The starting design is an antibody Fv modelled against the sporulation protein YqfC, from the Terrabacteria group.

Target: MKMIDKIKNYIYDPKMSVHIYKNKVNIVNYVEIEHFDSNKVIVSTDDGNITVEGKNLVVSKLLGNEILISGDIKQIELR

Starting design: VH: EVQLVESGGNLVQPGGSLRLSCEVSGFTVSQNFMSWVRQAPGQGLEWLSIILSPNYIYYAESVKDRFTISRPDSKNTLYLQMNSLRAEDTGTYFCARLTISRRSKKDVWGQGTTVTVSS VL: DIQMTQSPSSLSASVGDRVTITCQASQDIQGFLNWYQQKPGKAPKLLIYGADNLGTGVSSKFSGSGSGTHFTLTISSLQPEDIATYYCQQYYQIPYSFGGGTKVEIK

In silico complex, binder last:
């Protein structure tokens, strides 16, 4: 029951989306940038944090609640 | 303990150049989005430029192609190179980290440096 | 680009009055709007961020509201220390932009 509700929230959360491309990650409807350096970017959402790890990470686009991260992306975690 | 200190404001003739500096303490400039904002005497605030990251820099149309923002890696300092200065560029120039979140404030401003463009 | 139209450009009110300042965006900026207070010779001070959140150390006599294209700043009881110019500023889209300002004075 609790697991089914978490699956529904993940599927039907219109506030947050993560779009992964070669060497780019676009995060739409994030809440806050918690940390940013060339190796790690952490953003928060209503349902936890998204961590992007890699090398030579830069912010290449910023719009309201949308951030585009470019670089050598090694790992993306949702917590 | 966060501080921004601008310098380099001066009197200059039209067509001249100036470089403004903003020394930053309390945070790492390269891990933040930094802006320049100016204010003409008796007038409102005008956003001029933001640097998101190396090679991702944006300018207001009023200063595009005349002004260049930069932040060298070896210094925790933001610069504004101003070329082809005009009388309308007269004002106080602020270095700022502006709030970009709806959930937390990030605002930090310097006290400004005054530029006067006059014959 | 997004233009911010602020009104009134100036106002005079009595001590204790409720003051309302408005800001209109030329397109939808959701809630990505700041309000600043600036006193003569000083840097702007952030009062409200995200349309309706108080900045750190800001008195609760200040409040913000609005979404989309229409926003208000309210001072619940005007005092002499509130004499300043007030600016709205959108940060939905680069280039960012400020309203023209509202100068608030005491009668």
């Amino acid at each position: 029951m609790k697991m089914i509700d978490k699956i529904k929230n993940y599927i039907y959360d219109p506030k947050m989306s993560v779009h992964i491309y070669k060497n780019k990650v676009n995060i739409v409807n994030y809440v806050e940038i918690e940390h940013f350096d060339s190796n790690k970017v952490i953003v928060s959402t209503d349902d936890g944090n998204i961590t992007v790890e890699g090398k030579n990470l830069v912010v290449s686009k910023l719009l309201g609640n949308e951030i585009l991260i470019s670089g050598d992306i090694k790992q993306i975690e949702l917590r | 303990e966060v501080q921004l200190v601008e310098s380099g404001g001066n009197l200059v003739q039209p067509g001249g150049s100036l470089r403004l500096s903003c020394e930053v303490s309390g945070f790492t400039v390269s891990q933040n989005f930094m802006s320049w904002v100016r204010q003409a005497p008796g007038q409102g605030l005008e956003w001029l430029s933001i640097i998101l990251s190396p090679n991702y820099i944006y300018y207001a149309e009023s200063v595009k192609d005349r002004f260049t923002i930069s932040r060298p890696d070896s210094k925790n300092t933001l610069y504004l190179q101003m070329n082809s200065l005009r009388a309308e560029d007269t004002g106080t120039y602020f270095c700022a980290r502006l709030t970009i979140s709806r959930r937390s404030k990030k605002d930090v401003w310097g006290q400004g440096t005054t530029v006067t463009v006059s014959s | 680009d997004i233009q911010m139209t602020q009104s009134p450009s100036s106002l005079s009110a009595s001590v204790g009055d409720r003051v309302t300042i408005t800001c209109q965006a030329s397109q939808d900026i959701q809630g990505f709007l700041n309000w600043y207070q600036q006193k003569p010779g000083k840097a702007p001070k952030l009062l409200i961020y995200g349309a309706d959140n108080l900045g750190t150390g800001v008195s609760s006599k200040f409040s913000g509201s609005g979404s989309g294209t229409h926003f208000t700043l309210t001072i619940s009881s005007l005092q002499p220390e509130d004499i300043a110019t007030y600016y709205c500023q959108q940060y939905y889209q680069i280039p960012y932009s400020f309203g023209g300002g509202t100068k608030v004075e005491i009668k």

Binder residues carry H: or L: for the heavy or light chain, each numbered sequentially, and unprefixed residues belong to the target. Every structure here, and every gain, loss or tie, is computed rather than measured.

H:Phe33 and H:Leu52 meet at Leu62, with the phenylalanine also covering Ile33 and Val59. H:Ser53 and H:Tyr56 lie along the strand from Val58 to Ser60. CDR-H3 makes polar contacts with Val31, Glu32 and Asp46, while the light chain rests against Leu63, Gly64 and Asn65. Each variant is compared with the template, the best design so far, beginning with this one.

The predicted effect of H:L52R on binding is a reduction. Leucine sits against Leu62, whereas arginine only grazes His35 and Phe36. The binder repositions and H:Tyr56 reaches Val59 and Leu62 instead. A long, charged side chain seems a poor partner for this nonpolar patch.

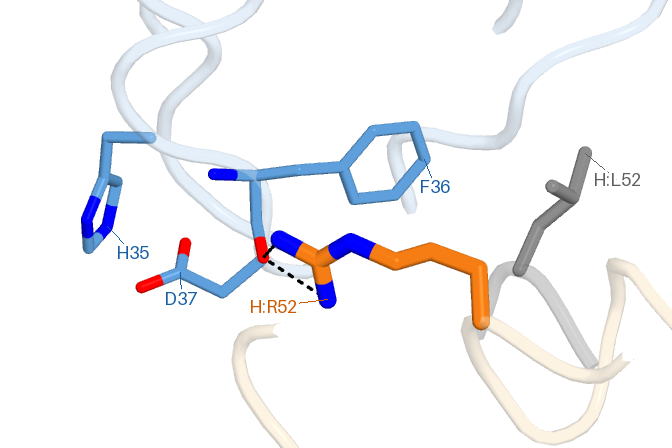
H:L52R near His35, Phe36 and Asp37, with the old side chain gray, the new one orange and target residues blue. Each close-up shows one of several predicted models, with close polar atoms joined by dashes; the description keeps to bonds found in a majority of the models.

The H:Y56D variant is predicted to bind about as well as the template. Tyrosine touches Val58 and Ser60, and the shorter aspartate keeps only Ser60. The ring's contact with Val58 appears dispensable.

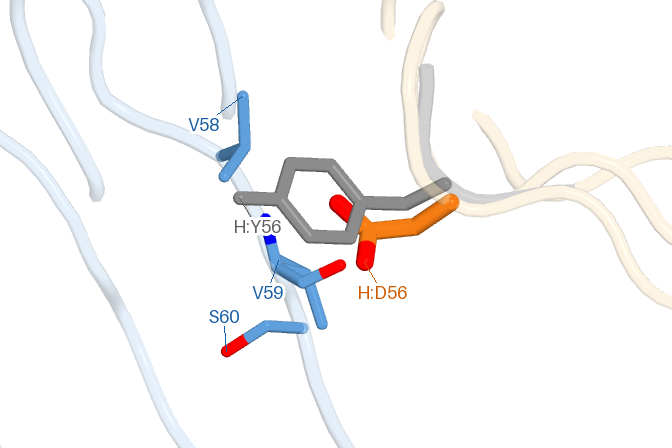
H:Y56D beside Val58, Val59 and Ser60.

With H:S53G, modelled binding stays put. Serine lies against Val58 and hydrogen-bonds to the Val59 backbone, while glycine merely brushes Phe36. The contacts don't explain why that loss costs so little.

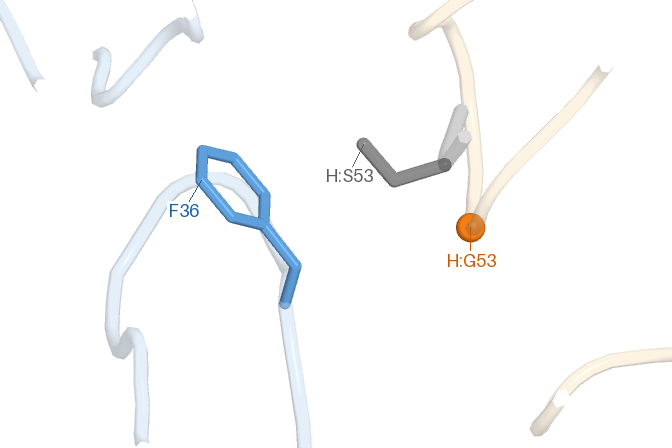
H:S53G near Phe36.

Variant H:S101H comes out at parity in predicted affinity. Serine's hydrogen bonds to Glu32 and the Val31 backbone give way to a histidine that leans on Glu32 and Ile33 and bonds to the Ile33 backbone. H:Arg102 also pairs its backbone with Val31, so the exchange may simply balance out.

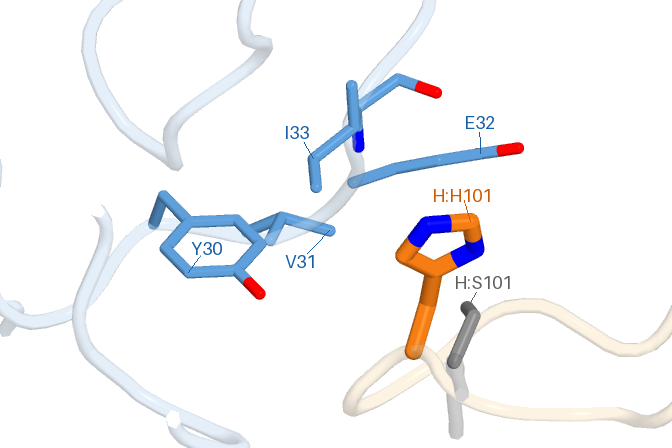
H:S101H with Tyr30, Val31, Glu32 and Ile33.

The computed effect of H:I57K + H:I100V is an improvement, and this variant becomes the template. H:57 has no lasting target contact as either residue. At H:100, isoleucine only skims Ile33, Leu62 and Gly64, but the smaller valine settles against Leu62. H:Tyr58 also gains a hydrogen bond to the Ser60 backbone. A snugger nonpolar fit is plausible, though neither substitution is tested alone.

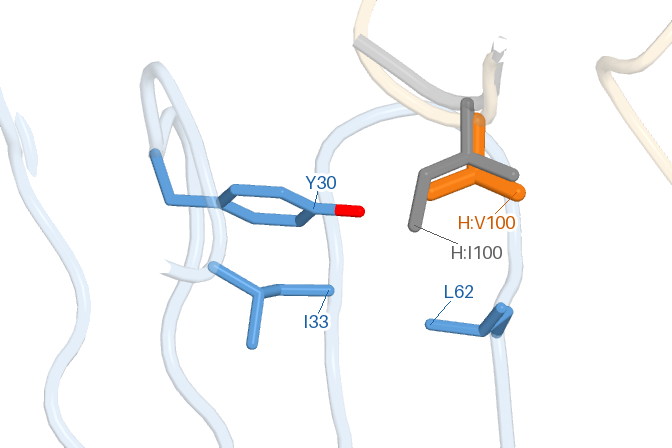
H:I100V with Tyr30, Ile33 and Leu62.

H:S53I is predicted to be as good a binder as the new template. Isoleucine trades serine's Val58 contact for Phe36 and bonds to Val59 backbone to backbone. H:Pro54 picks up Phe36 and Val58, but H:Phe33 loses Phe36. Since glycine is also tolerated, H:53 seems to have no strict side-chain requirement.

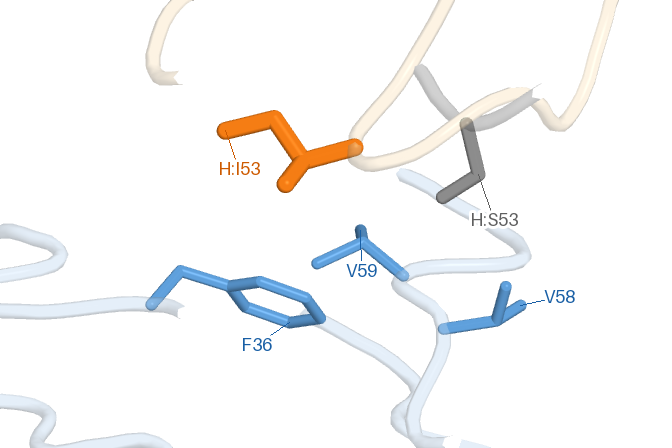
H:S53I with Phe36, Val58 and Val59.

Expected binding holds steady with H:Q31R. In this template glutamine only brushes His35, Phe36 and Asp37, and arginine does the same. A positive charge near Asp37 could form a salt bridge, but none appears.

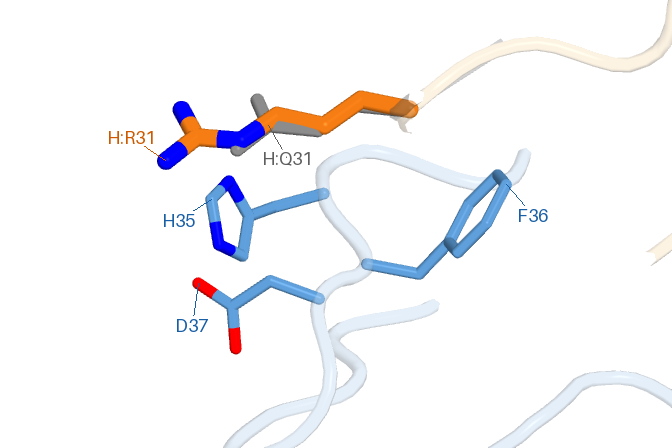
H:Q31R near His35, Phe36 and Asp37.

Variant H:S101R brings a loss in predicted affinity. Arginine lies against Tyr30 and Glu32 but gives up serine's bond to the Val31 backbone. H:Ser104 loses its packing with Glu32, and H:Lys106 its bond to the Ile33 backbone. Histidine was accepted here earlier, so arginine's length or charge may be what unsettles the loop.

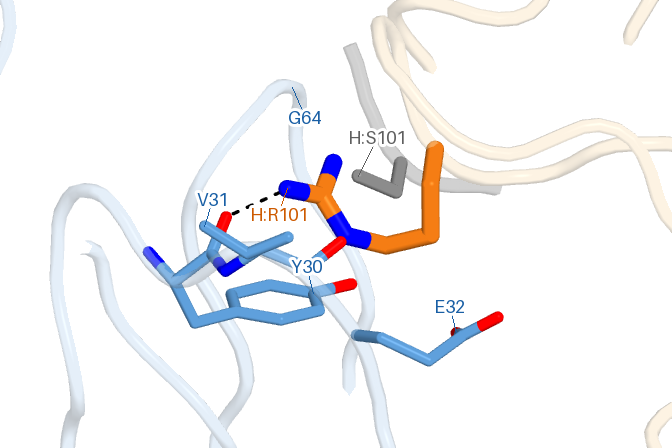
H:S101R with Tyr30, Val31, Glu32 and Gly64.

The modelled effect of H:F33R + L:F32Y is weaker binding. H:Phe33 spans Ile33, Phe36, Val59 and Leu62, while arginine makes only glancing contacts. The light-chain tyrosine keeps phenylalanine's contacts with Gly64 and Asn65 and adds a hydrogen bond to the Gly64 backbone. The binder moves, and H:Leu52 leaves Lys61 and Leu62. Losing the heavy-chain ring is the likelier cause, but the pair cannot be separated.

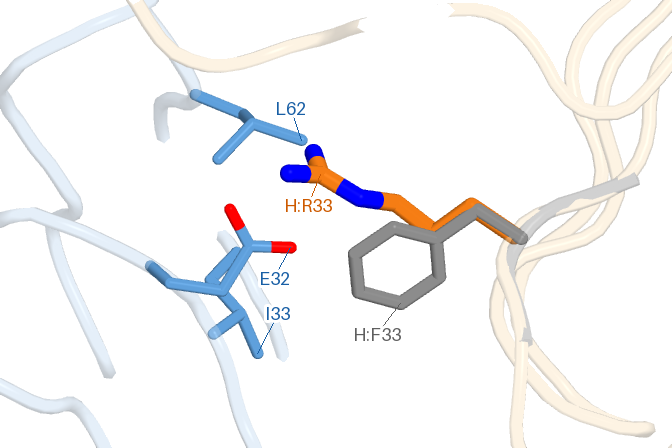
H:F33R near Glu32, Ile33 and Leu62.

The H:S101N variant is expected to match the template. Asparagine replaces serine's bond to the Val31 backbone with one to Glu32 and also touches Tyr30. This looks like another even swap of polar contacts.

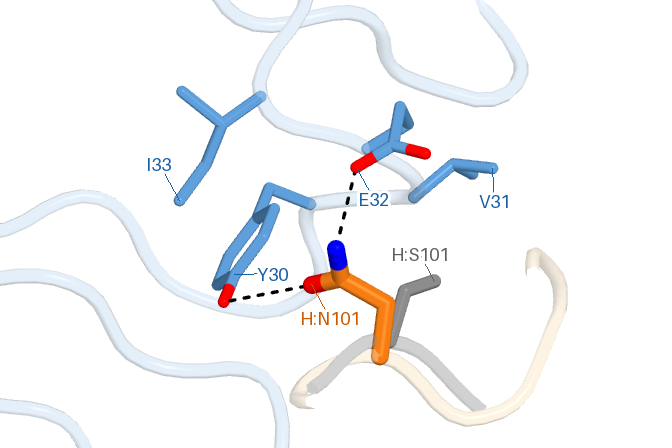
H:S101N with Tyr30, Val31, Glu32 and Ile33.

With H:L52F + H:Y56F, predicted binding goes down. H:52 moves from Lys61 and Leu62 to Phe36, and H:56 from Val58 and Ser60 to Val59 and Leu62. The binder sits differently, and H:Phe33 loses Phe36 and Val59. The rearrangement resembles the one with arginine at H:52, hinting that shape matters there as well as hydrophobicity, although the second substitution may contribute.

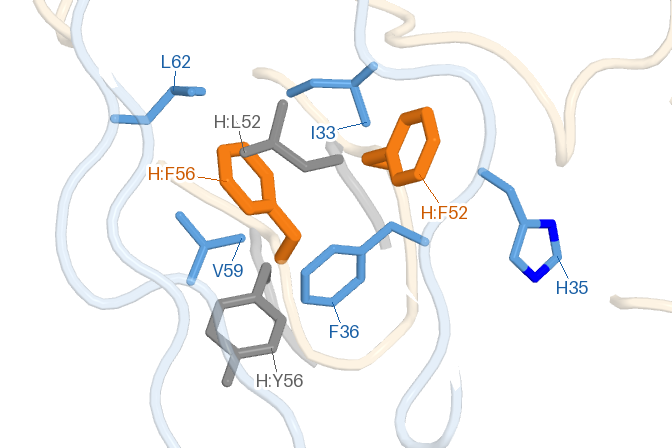
H:L52F + H:Y56F with Ile33, His35, Phe36, Val59 and Leu62.

Variant H:N32M + H:S104E lowers predicted affinity. Asparagine's faint touch on Phe36 disappears with methionine. Serine hydrogen-bonds to Glu32, whereas glutamate holds no target contact, perhaps because the two acids repel. H:Arg102 gains bonds to the target's backbone, but H:Arg103 loses its salt bridge with Asp46 and H:Lys106 lets go of Glu32 and Ile33. Either substitution could contribute.

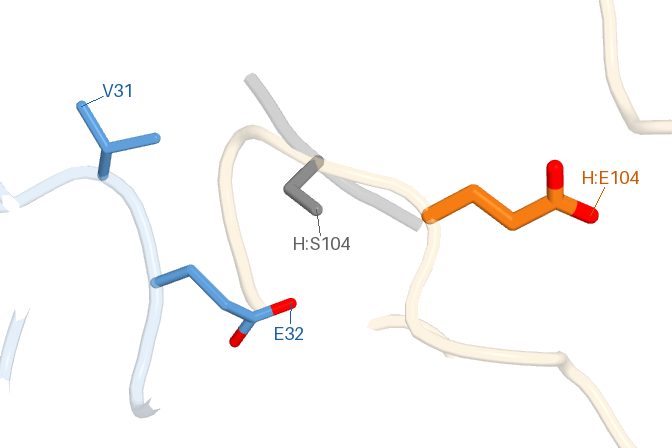
H:S104E near Val31 and Glu32.

The predicted effect of L:G31I is stronger binding, making this the template. Glycine has no lasting contact, while isoleucine reaches Tyr12 in a target loop. H:Arg102 also engages Val31 and forms a salt bridge with Asp46, though some packing with Glu32 and Leu63 is lost. A nonpolar side chain against an aromatic ring probably extends the interface usefully.

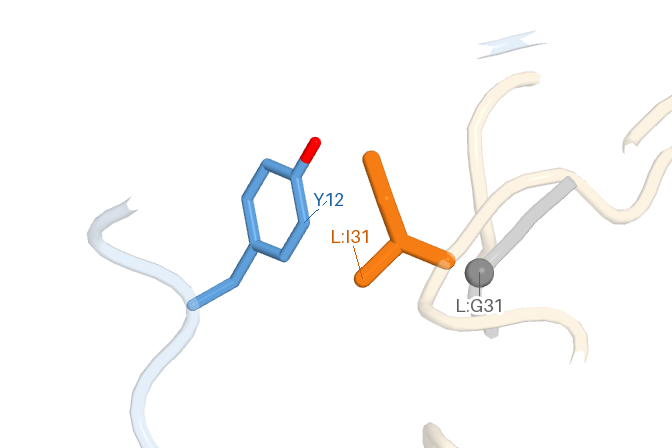
L:G31I beside Tyr12.

The H:S101G variant is a better binder than the template in the model, and it is carried forward. Serine's hydrogen bond to Glu32 goes, and glycine only skims Tyr30, Val31 and Gly64. Next door, H:Val100 gains Tyr30 and Ile33, although H:Arg103 loses its salt bridge with Asp46. None of the larger residues tried at H:101 helped on earlier templates, so glycine's small size or flexibility may let the loop seat its valine more fully.

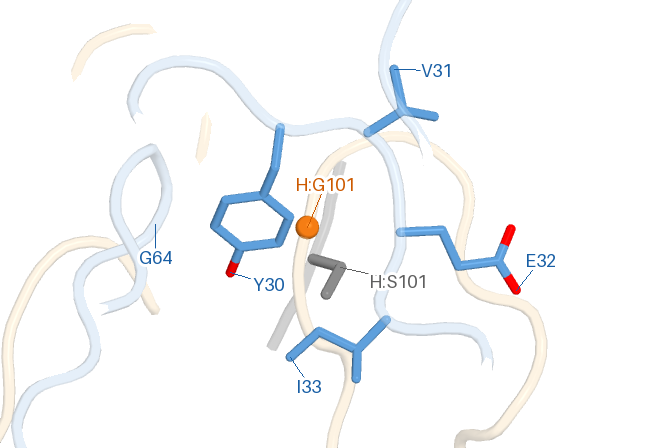
H:S101G with Tyr30, Val31, Glu32, Ile33 and Gly64.

With H:L52Q, computed binding falls sharply. Glutamine abandons leucine's contacts with Lys61 and Leu62 for Phe36. H:Ser53 and H:Tyr56 both lose Val58, and the serine's bond to the Val59 backbone breaks. Every replacement tried at H:52 leaves Leu62, suggesting that leucine anchors CDR-H2 along this strand.

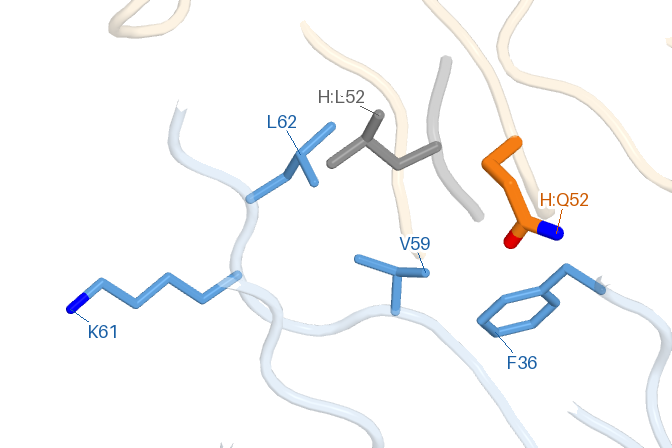
H:L52Q with Phe36, Val59, Lys61 and Leu62.

Variant H:F33W + L:I31L shows a large loss in predicted affinity. Tryptophan keeps phenylalanine's contacts with Ile33 and Leu62 but misses Phe36 and Val59, and H:Leu52 comes off Leu62. The light-chain leucine still touches Tyr12, as isoleucine does. Added salt bridges to Glu32 and Asp46 do not compensate. The bulkier ring may disrupt the central packing, though its effect is not isolated.

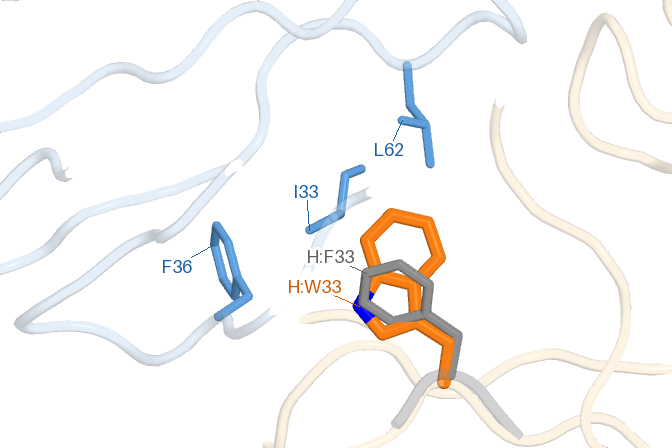
H:F33W with Ile33, Phe36 and Leu62.

The predicted effect of H:S30T is neutral. Serine and threonine both just brush Phe36, so the extra methyl group appears to have little to act on.

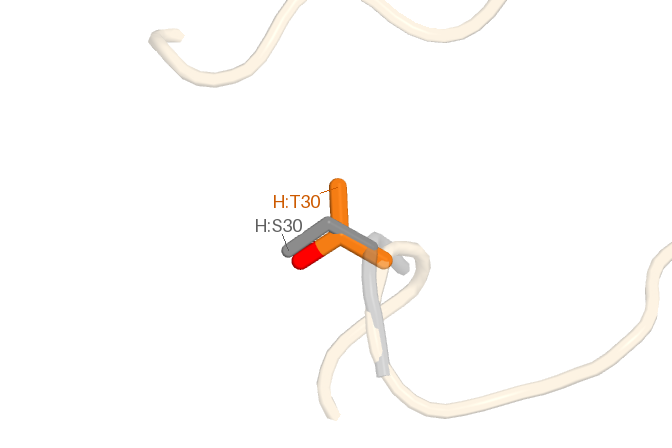
H:S30T, with no target residue close enough to be drawn.

The best design overall carries H:I57K + H:I100V + H:S101G + L:G31I. It is predicted to bind far better than the starting design, with a confidently modelled interface.

Final design: VH: EVQLVESGGNLVQPGGSLRLSCEVSGFTVSQNFMSWVRQAPGQGLEWLSIILSPNYKYYAESVKDRFTISRPDSKNTLYLQMNSLRAEDTGTYFCARLTVGRRSKKDVWGQGTTVTVSS VL: DIQMTQSPSSLSASVGDRVTITCQASQDIQIFLNWYQQKPGKAPKLLIYGADNLGTGVSSKFSGSGSGTHFTLTISSLQPEDIATYYCQQYYQIPYSFGGGTKVEIK

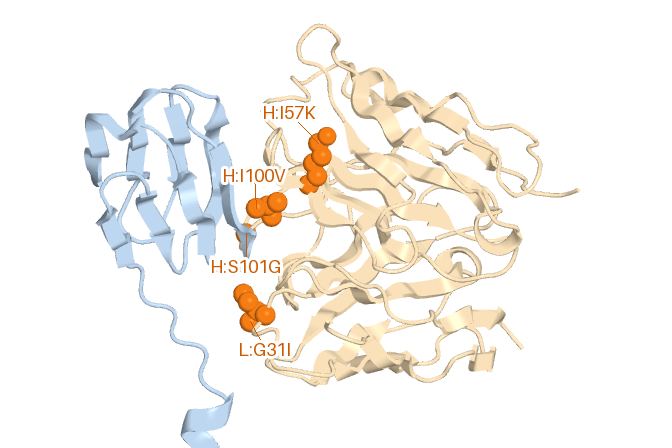
The final complex, with the target pale blue, the binder pale orange and side chains that differ from the start as orange spheres.

For this target, the predictions favor a closely fitted nonpolar center around Leu62. That means phenylalanine at H:33 across Ile33, Phe36, Val59 and Leu62, leucine at H:52 against Lys61 and Leu62, and valine at H:100 against Tyr30, Ile33 and Leu62. They also favor glycine at H:101 and isoleucine at L:31 to reach Tyr12.

Polar contacts surround that center. H:Arg102 pairs with the Val31 backbone and Asp46, while H:Ser53, H:Tyr58, H:Lys106 and L:Tyr92 hydrogen-bond to the target's backbone. H:30, H:31, H:53 and H:56 accept the substitutions tried without a predicted gain.

The predictions argue against polar or charged residues at H:52 and against arginine at H:101. On the weaker evidence of paired substitutions, they also disfavor phenylalanine at H:52, arginine or tryptophan at H:33, and an acid at H:104 facing Glu32.